Mutating an antibody Fv against an Acinetobacter DUF2004 protein

The starting design is an antibody Fv that sits on a mostly helical patch of a DUF2004 domain-containing protein from Acinetobacter. All structures and binding outcomes here are computational predictions, not measured results.

Target sequence, possibly one domain of the protein: MNNTEQMQRLEQKARAAILSAYQRSADENQVRLYAEHHLEELESDYWLKNLGTATPQPLQVLTVLELSPHLDWTLEQDKNYRIDFTLPEEVTQYVLCVELDRDESLVGISMES

Starting design: VH: QVQLQQSGPRLVRPSQTLSLTCAISGDSVSKPLIAWSWIRQSPSRGLEWLGRTYWYGRWQDDYAVSVKSRITVNPDTSRNQFTLQLNSVTPEDTALYYCARIPLVYTDDDDYAPYWGQGTLVTVSS VL: QSALTQPASVSGSPGQSITISCTGTSSDDDLWDYLSWYQQHPDKAPKVLLYEVNKRPSGVSSRFSGSKSGNTASLTISGLQAEDQADYHCSSDDVLYPGVFGGGTKLTVL

Binder residues carry H: for the heavy chain or L: for the light chain, and target residues have no prefix. Numbering runs sequentially along each chain.

H:Leu33, H:Tyr56, H:Val105 and L:Val95 gather around the target's Leu19 and between them also cover Leu59, Leu62 and Thr63. H:Arg58 forms a salt bridge with Glu11, and L:Asp28 forms another with Arg24 in a target loop. Each trial mutates the current lead, initially this design, and mutations carry forward only when they improve on it.

1. What does H:R58H do in CDR-H2? The modelled interaction gets weaker. Arginine lies against Glu11 and pairs with its charge, whereas histidine only grazes Gln12 and Arg15. Histidine is shorter and mostly neutral, so the lost salt bridge is a likely cause, although the hydrogen bond from the H:Asp61 backbone to Gln12 also goes.

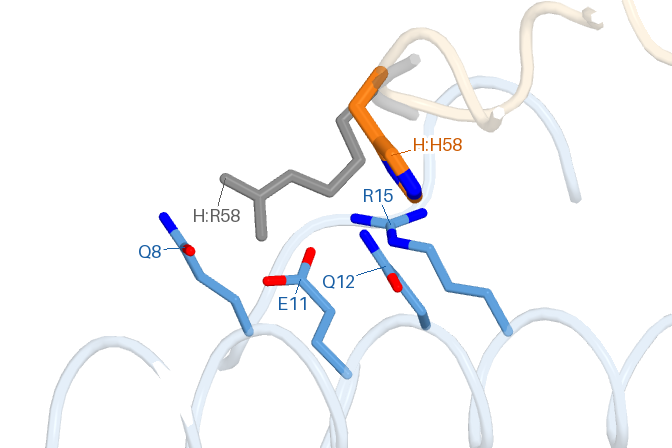
H:R58H is shown with Gln8, Glu11, Gln12 and Arg15, with the old side chain gray, the new one orange and target residues blue. In every panel, a dashed line is a polar contact in that particular model; a bond that most other predictions lack is treated as absent in the text.

2. How does L:L96P fare in CDR-L3? The variant is a poorer predicted binder. Leucine covers Ala16 and Ser20, but proline makes no lasting contact, and neighboring L:Val95 loses touch with Ser20. These small target residues probably leave room that a projecting nonpolar side chain fills well.

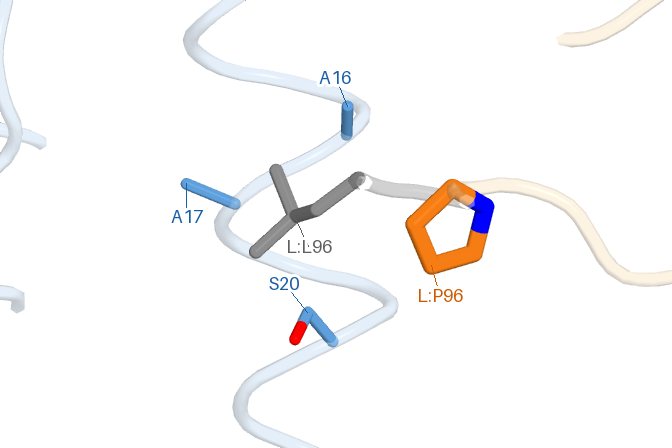
L:L96P is shown beside Ala16, Ala17 and Ser20.

3. What follows from combining H:Y56R and H:D61H in CDR-H2? The modelled interface deteriorates sharply. In the current lead, H:Tyr56 rests against Arg15, Leu19, Leu62 and Thr63 and hydrogen-bonds to the Arg15 backbone, while the H:Asp61 backbone bonds to Gln12. The variant cannot be placed reliably, so its contacts are unknown. A positive charge among leucines and beside Arg15 is plausibly costly, but the two mutations cannot be judged separately.

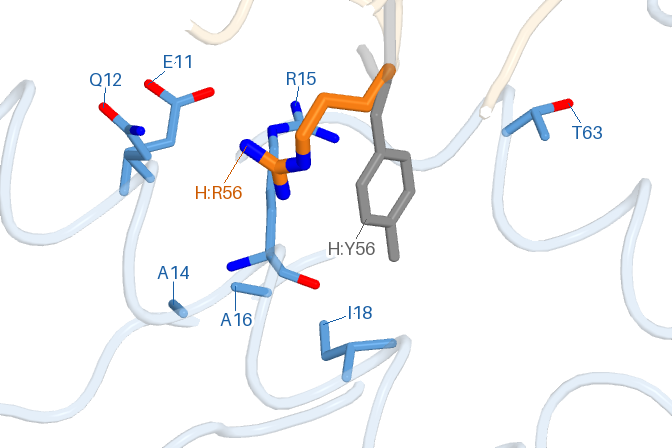
H:Y56R is laid onto the earlier design's pose, near target residues including Arg15, Ile18 and Thr63.

4. Does L:D28P in CDR-L1 change the prediction? The result is about level by the score, and the current lead stays. Aspartate's salt bridge to Arg24 disappears, and proline offers no steady contact in its place. That bridge seems to contribute little, as is common when water competes for the charges.

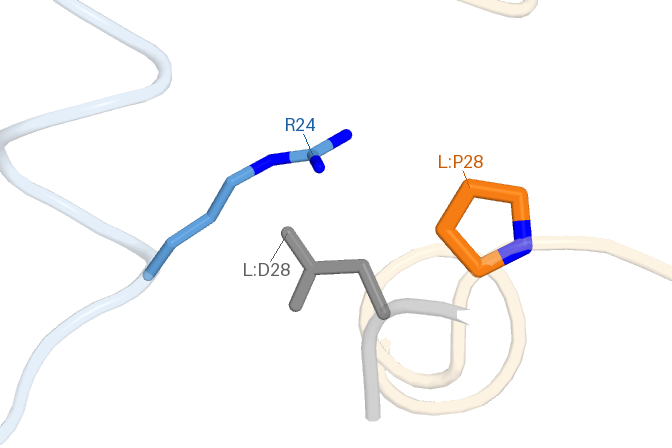
L:D28P is shown with the target's Arg24.

5. What is the effect of H:L33M in CDR-H1? This is a far poorer predicted binder. Leucine nestles against Leu19, Leu59 and Thr63, while the methionine variant has no dependable modelled position on the target. Both side chains are hydrophobic, which suggests that leucine's compact, branched shape matters here.

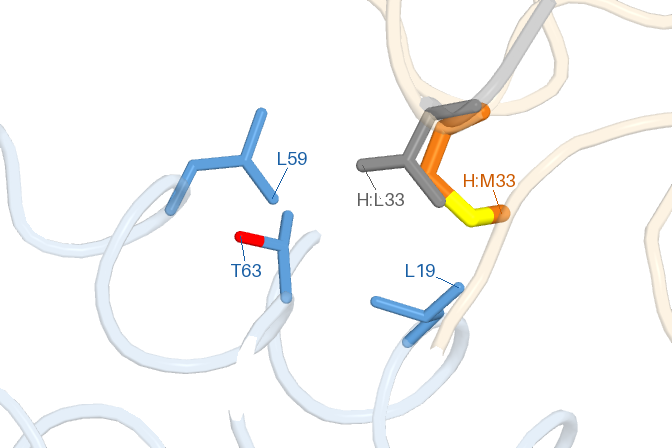
H:L33M is shown with Leu19, Leu59 and Thr63.

6. What happens with H:Q60A in CDR-H2? The modelled interface improves, and the variant becomes the current lead. Alanine touches Gln12 just as glutamine does, and H:Arg58 now also reaches Gln8. A small side chain may let the loop settle against the helix without having to immobilize a flexible polar group.

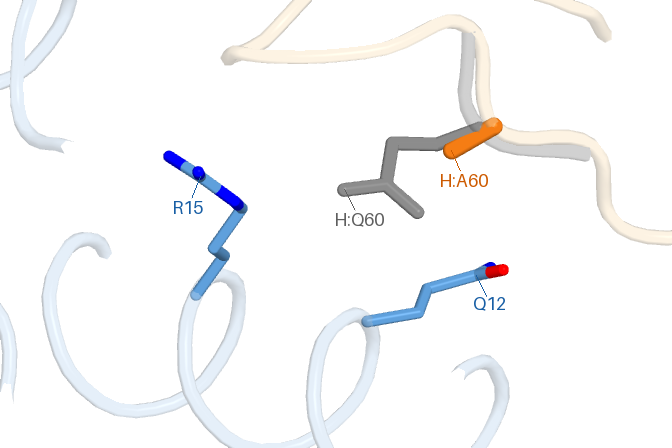
H:Q60A is shown beside Gln12 and Arg15.

7. How do H:R58K in CDR-H2 and L:D94E in CDR-L3 perform together? The modelled interaction gets stronger, and both carry forward. Lysine keeps the Glu11 salt bridge while giving up contact with Gln8. L:Asp94 has no stable target contact, but the longer glutamate hydrogen-bonds to Ser20 and pairs with Arg24. Elsewhere, H:Val105 gains contact with Tyr22, and H:Tyr56 loses its bond to the Arg15 backbone. Glutamate's reach is an appealing explanation, though neither mutation is tested alone.

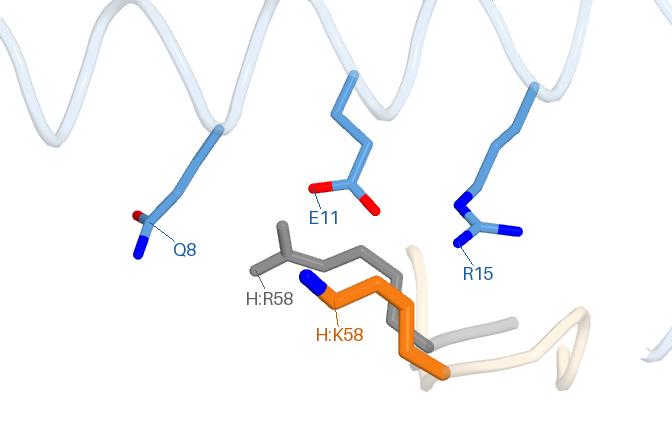
H:R58K is shown with Gln8, Glu11 and Arg15.

8. What comes of L:V95I in CDR-L3? It is inferior by the score, so valine stays. In the current lead valine meets Ala16 and Leu19, and isoleucine keeps both while adding Ser20. The contacts do not explain the loss, though the extra methyl group may crowd a snug site.

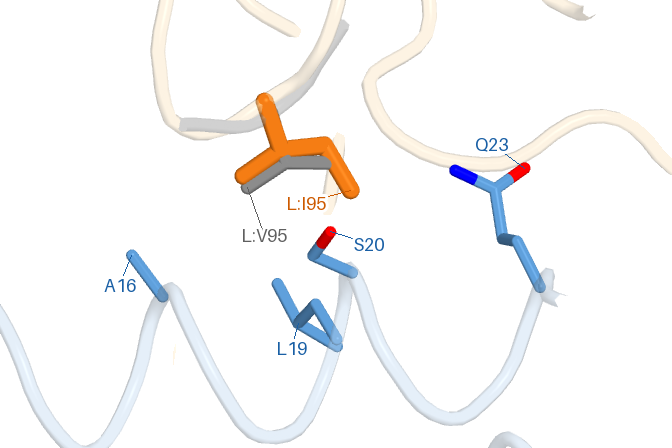
L:V95I is shown among Ala16, Leu19, Ser20 and Gln23.

9. How does the design respond to L:Y34F in CDR-L1? The variant is a better predicted binder and takes over as the current lead. Tyrosine leans on Gln23 and hydrogen-bonds to its backbone. Phenylalanine gives up that bond but lies against both Gln23 and Arg24. The ring appears to be the useful part, and the hydroxyl's bond may not repay the cost of shedding water.

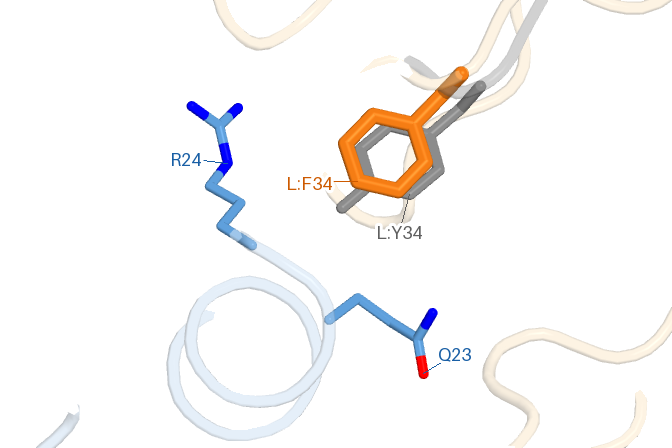
L:Y34F is shown beside Gln23 and Arg24.

10. Does H:P114A in CDR-H3 make a difference? The modelled interaction is essentially unchanged, and proline is retained. Neither residue holds a contact with the target. Other contacts shift: H:Leu104 replaces H:Val105 against Leu19, H:Tyr112 meets Leu59, and H:Tyr106 loses a backbone bond to Gln23. Such gains and losses may roughly cancel.

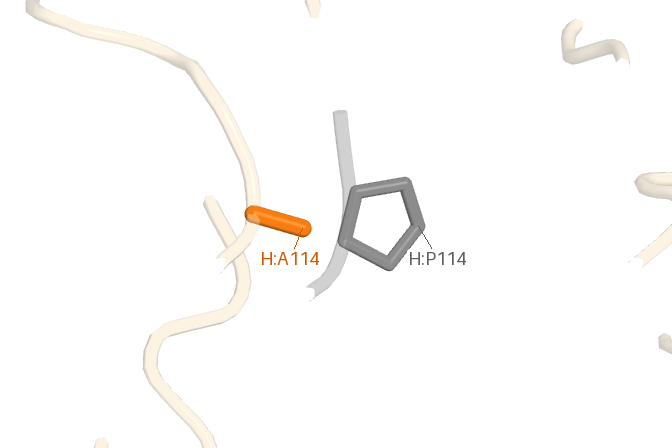
H:P114A is shown with no target residue near enough to draw.

11. What does H:A60Q do at this stage? The modelled interface deteriorates, so alanine remains. Either residue touches Gln12, but with glutamine H:Tyr56 loses the hydrogen bond it now makes to the Leu62 backbone. The reversal agrees with trial 6 and supports a preference for the smaller side chain.

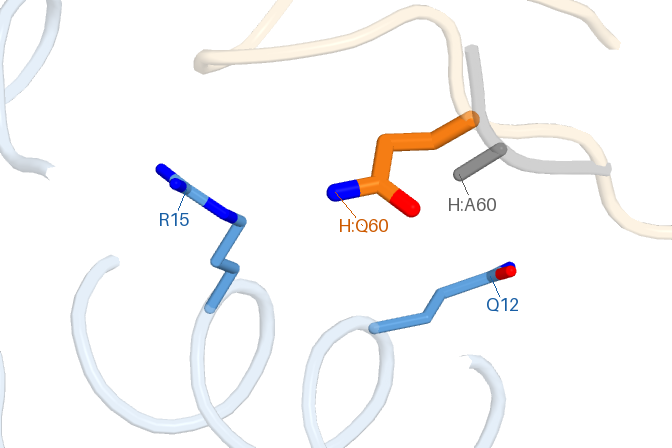
H:A60Q is shown beside Gln12 and Arg15.

12. What results from pairing H:G57N in CDR-H2 with L:E94N in CDR-L3? The modelled interaction gets much weaker. H:Asn57 presses against Arg15, which glycine only brushes, while L:Asn94 loses glutamate's links to Ser20 and Arg24. H:Tyr56 also parts from Leu62. L:Asp30 and L:Asp33 pick up Ser20 and Arg24 respectively, apparently without making up the loss. The shorter, neutral residue at L:94 could be responsible, as could a loop that needs glycine's flexibility, or both.

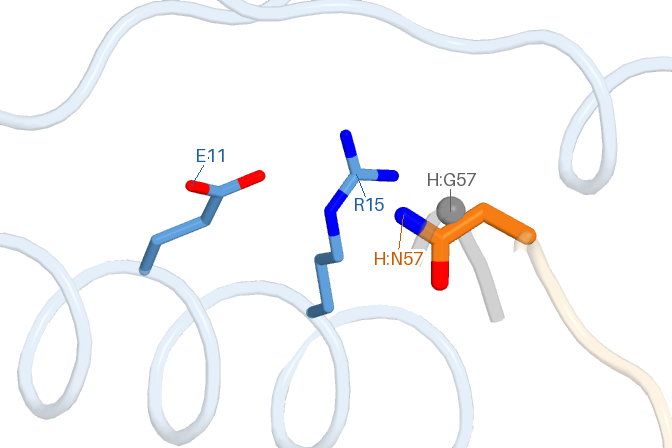
H:G57N is shown with Glu11 and Arg15.

13. How does H:Y56L fare in CDR-H2? It is superior by the score and becomes the current lead. Leucine keeps tyrosine's contacts with Arg15, Leu19, Leu62 and Thr63. The hydrogen bond to the Leu62 backbone goes, and leucine's own backbone bonds to Arg15. Nearby, H:Lys58 gains Arg15, H:Asp62 bonds to Gln12 and H:Leu104 meets Leu19, although the light chain loses some contact with Arg24. A smaller aliphatic side chain probably fits this largely nonpolar patch more comfortably.

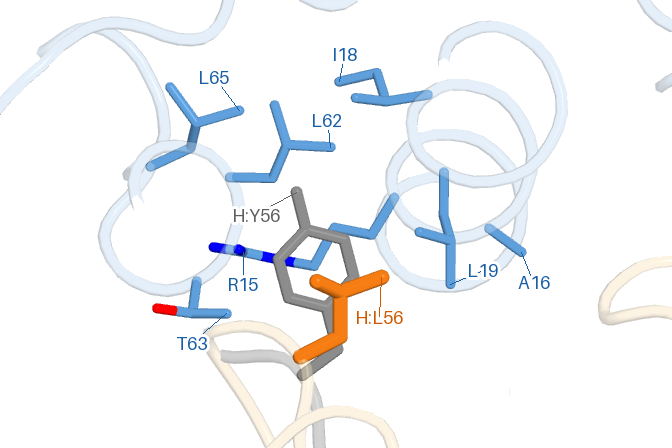
H:Y56L is shown among target residues including Arg15, Leu19, Leu62 and Thr63.

14. What do L:D28P and L:L31H do together in CDR-L1? Predicted binding stays about the same, and neither is kept. Aspartate's salt bridge and leucine's contact with Arg24 both vanish, and the replacements form no persistent contacts. L:Asp30 also loses its hydrogen bonding to Ser25. As in trial 4, this edge of the interface seems to bear little load.

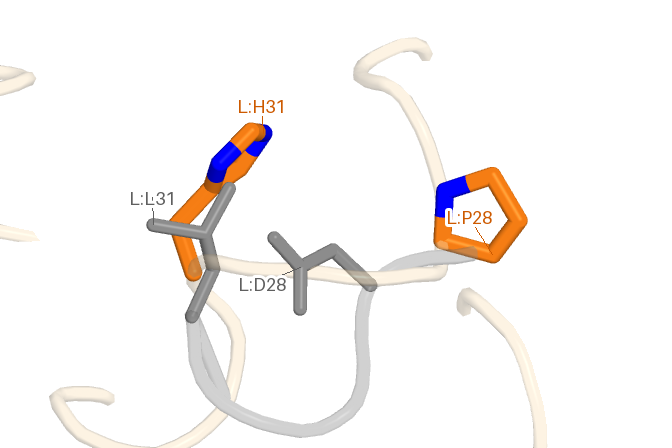
L:L31H and L:D28P are shown with the old binder laid onto the new pose and no target residue near enough to draw.

15. What is the outcome of H:D61T in CDR-H2? The modelled interface holds about steady, and aspartate stays. Both residues hydrogen-bond to Gln12 through their backbone, which probably explains why this side-chain exchange matters so little.

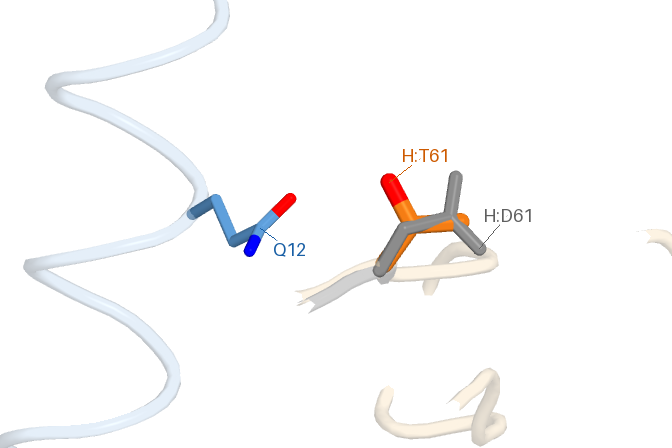
H:D61T is shown beside Gln12.

The best design overall comes from trial 13 and carries H:Y56L, H:R58K, H:Q60A, L:Y34F and L:D94E. It is a far better predicted binder than the start, and its interface is modelled with confidence.

Final design: VH: QVQLQQSGPRLVRPSQTLSLTCAISGDSVSKPLIAWSWIRQSPSRGLEWLGRTYWLGKWADDYAVSVKSRITVNPDTSRNQFTLQLNSVTPEDTALYYCARIPLVYTDDDDYAPYWGQGTLVTVSS VL: QSALTQPASVSGSPGQSITISCTGTSSDDDLWDFLSWYQQHPDKAPKVLLYEVNKRPSGVSSRFSGSKSGNTASLTISGLQAEDQADYHCSSDEVLYPGVFGGGTKLTVL

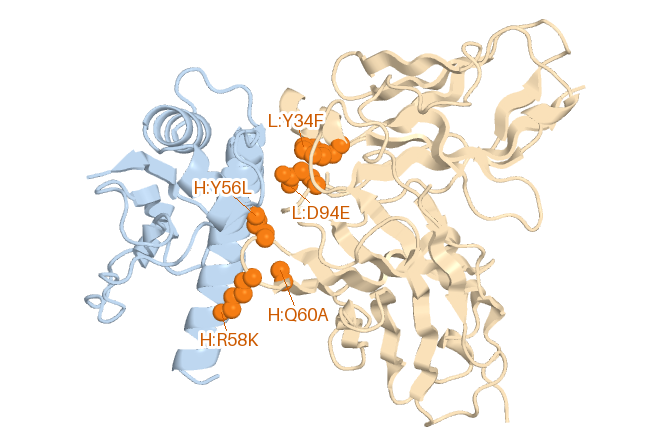
The final complex is shown with the target pale blue, the binder pale orange and the side chains that differ from the start as orange spheres.

For this target, the predictions favor a closely fitted nonpolar core over Leu19, Leu59, Leu62 and Thr63, built from H:Leu33, H:Leu56, H:Leu104 and H:Val105, with L:Val95 and L:Leu96 covering Ala16 and Ser20. Around that core they favor a long, positive side chain at H:58 for Glu11, a small one at H:60 beside Gln12, and phenylalanine at L:34 against Gln23. Glutamate at L:94, reaching Ser20, also appears useful, although the evidence comes only from paired mutations. The Arg24 contacts of L:Asp28 and L:Leu31 look dispensable, and H:61 accepts threonine as readily as aspartate.

The predictions disfavor methionine at H:33, histidine at H:58, glutamine at H:60, isoleucine at L:95 and proline at L:96. They also strongly disfavor H:Y56R with H:D61H, and H:G57N with L:E94N. Overall, they appear to reward side chains that fit the helical patch more than added bulk or extra polar contacts at its rim.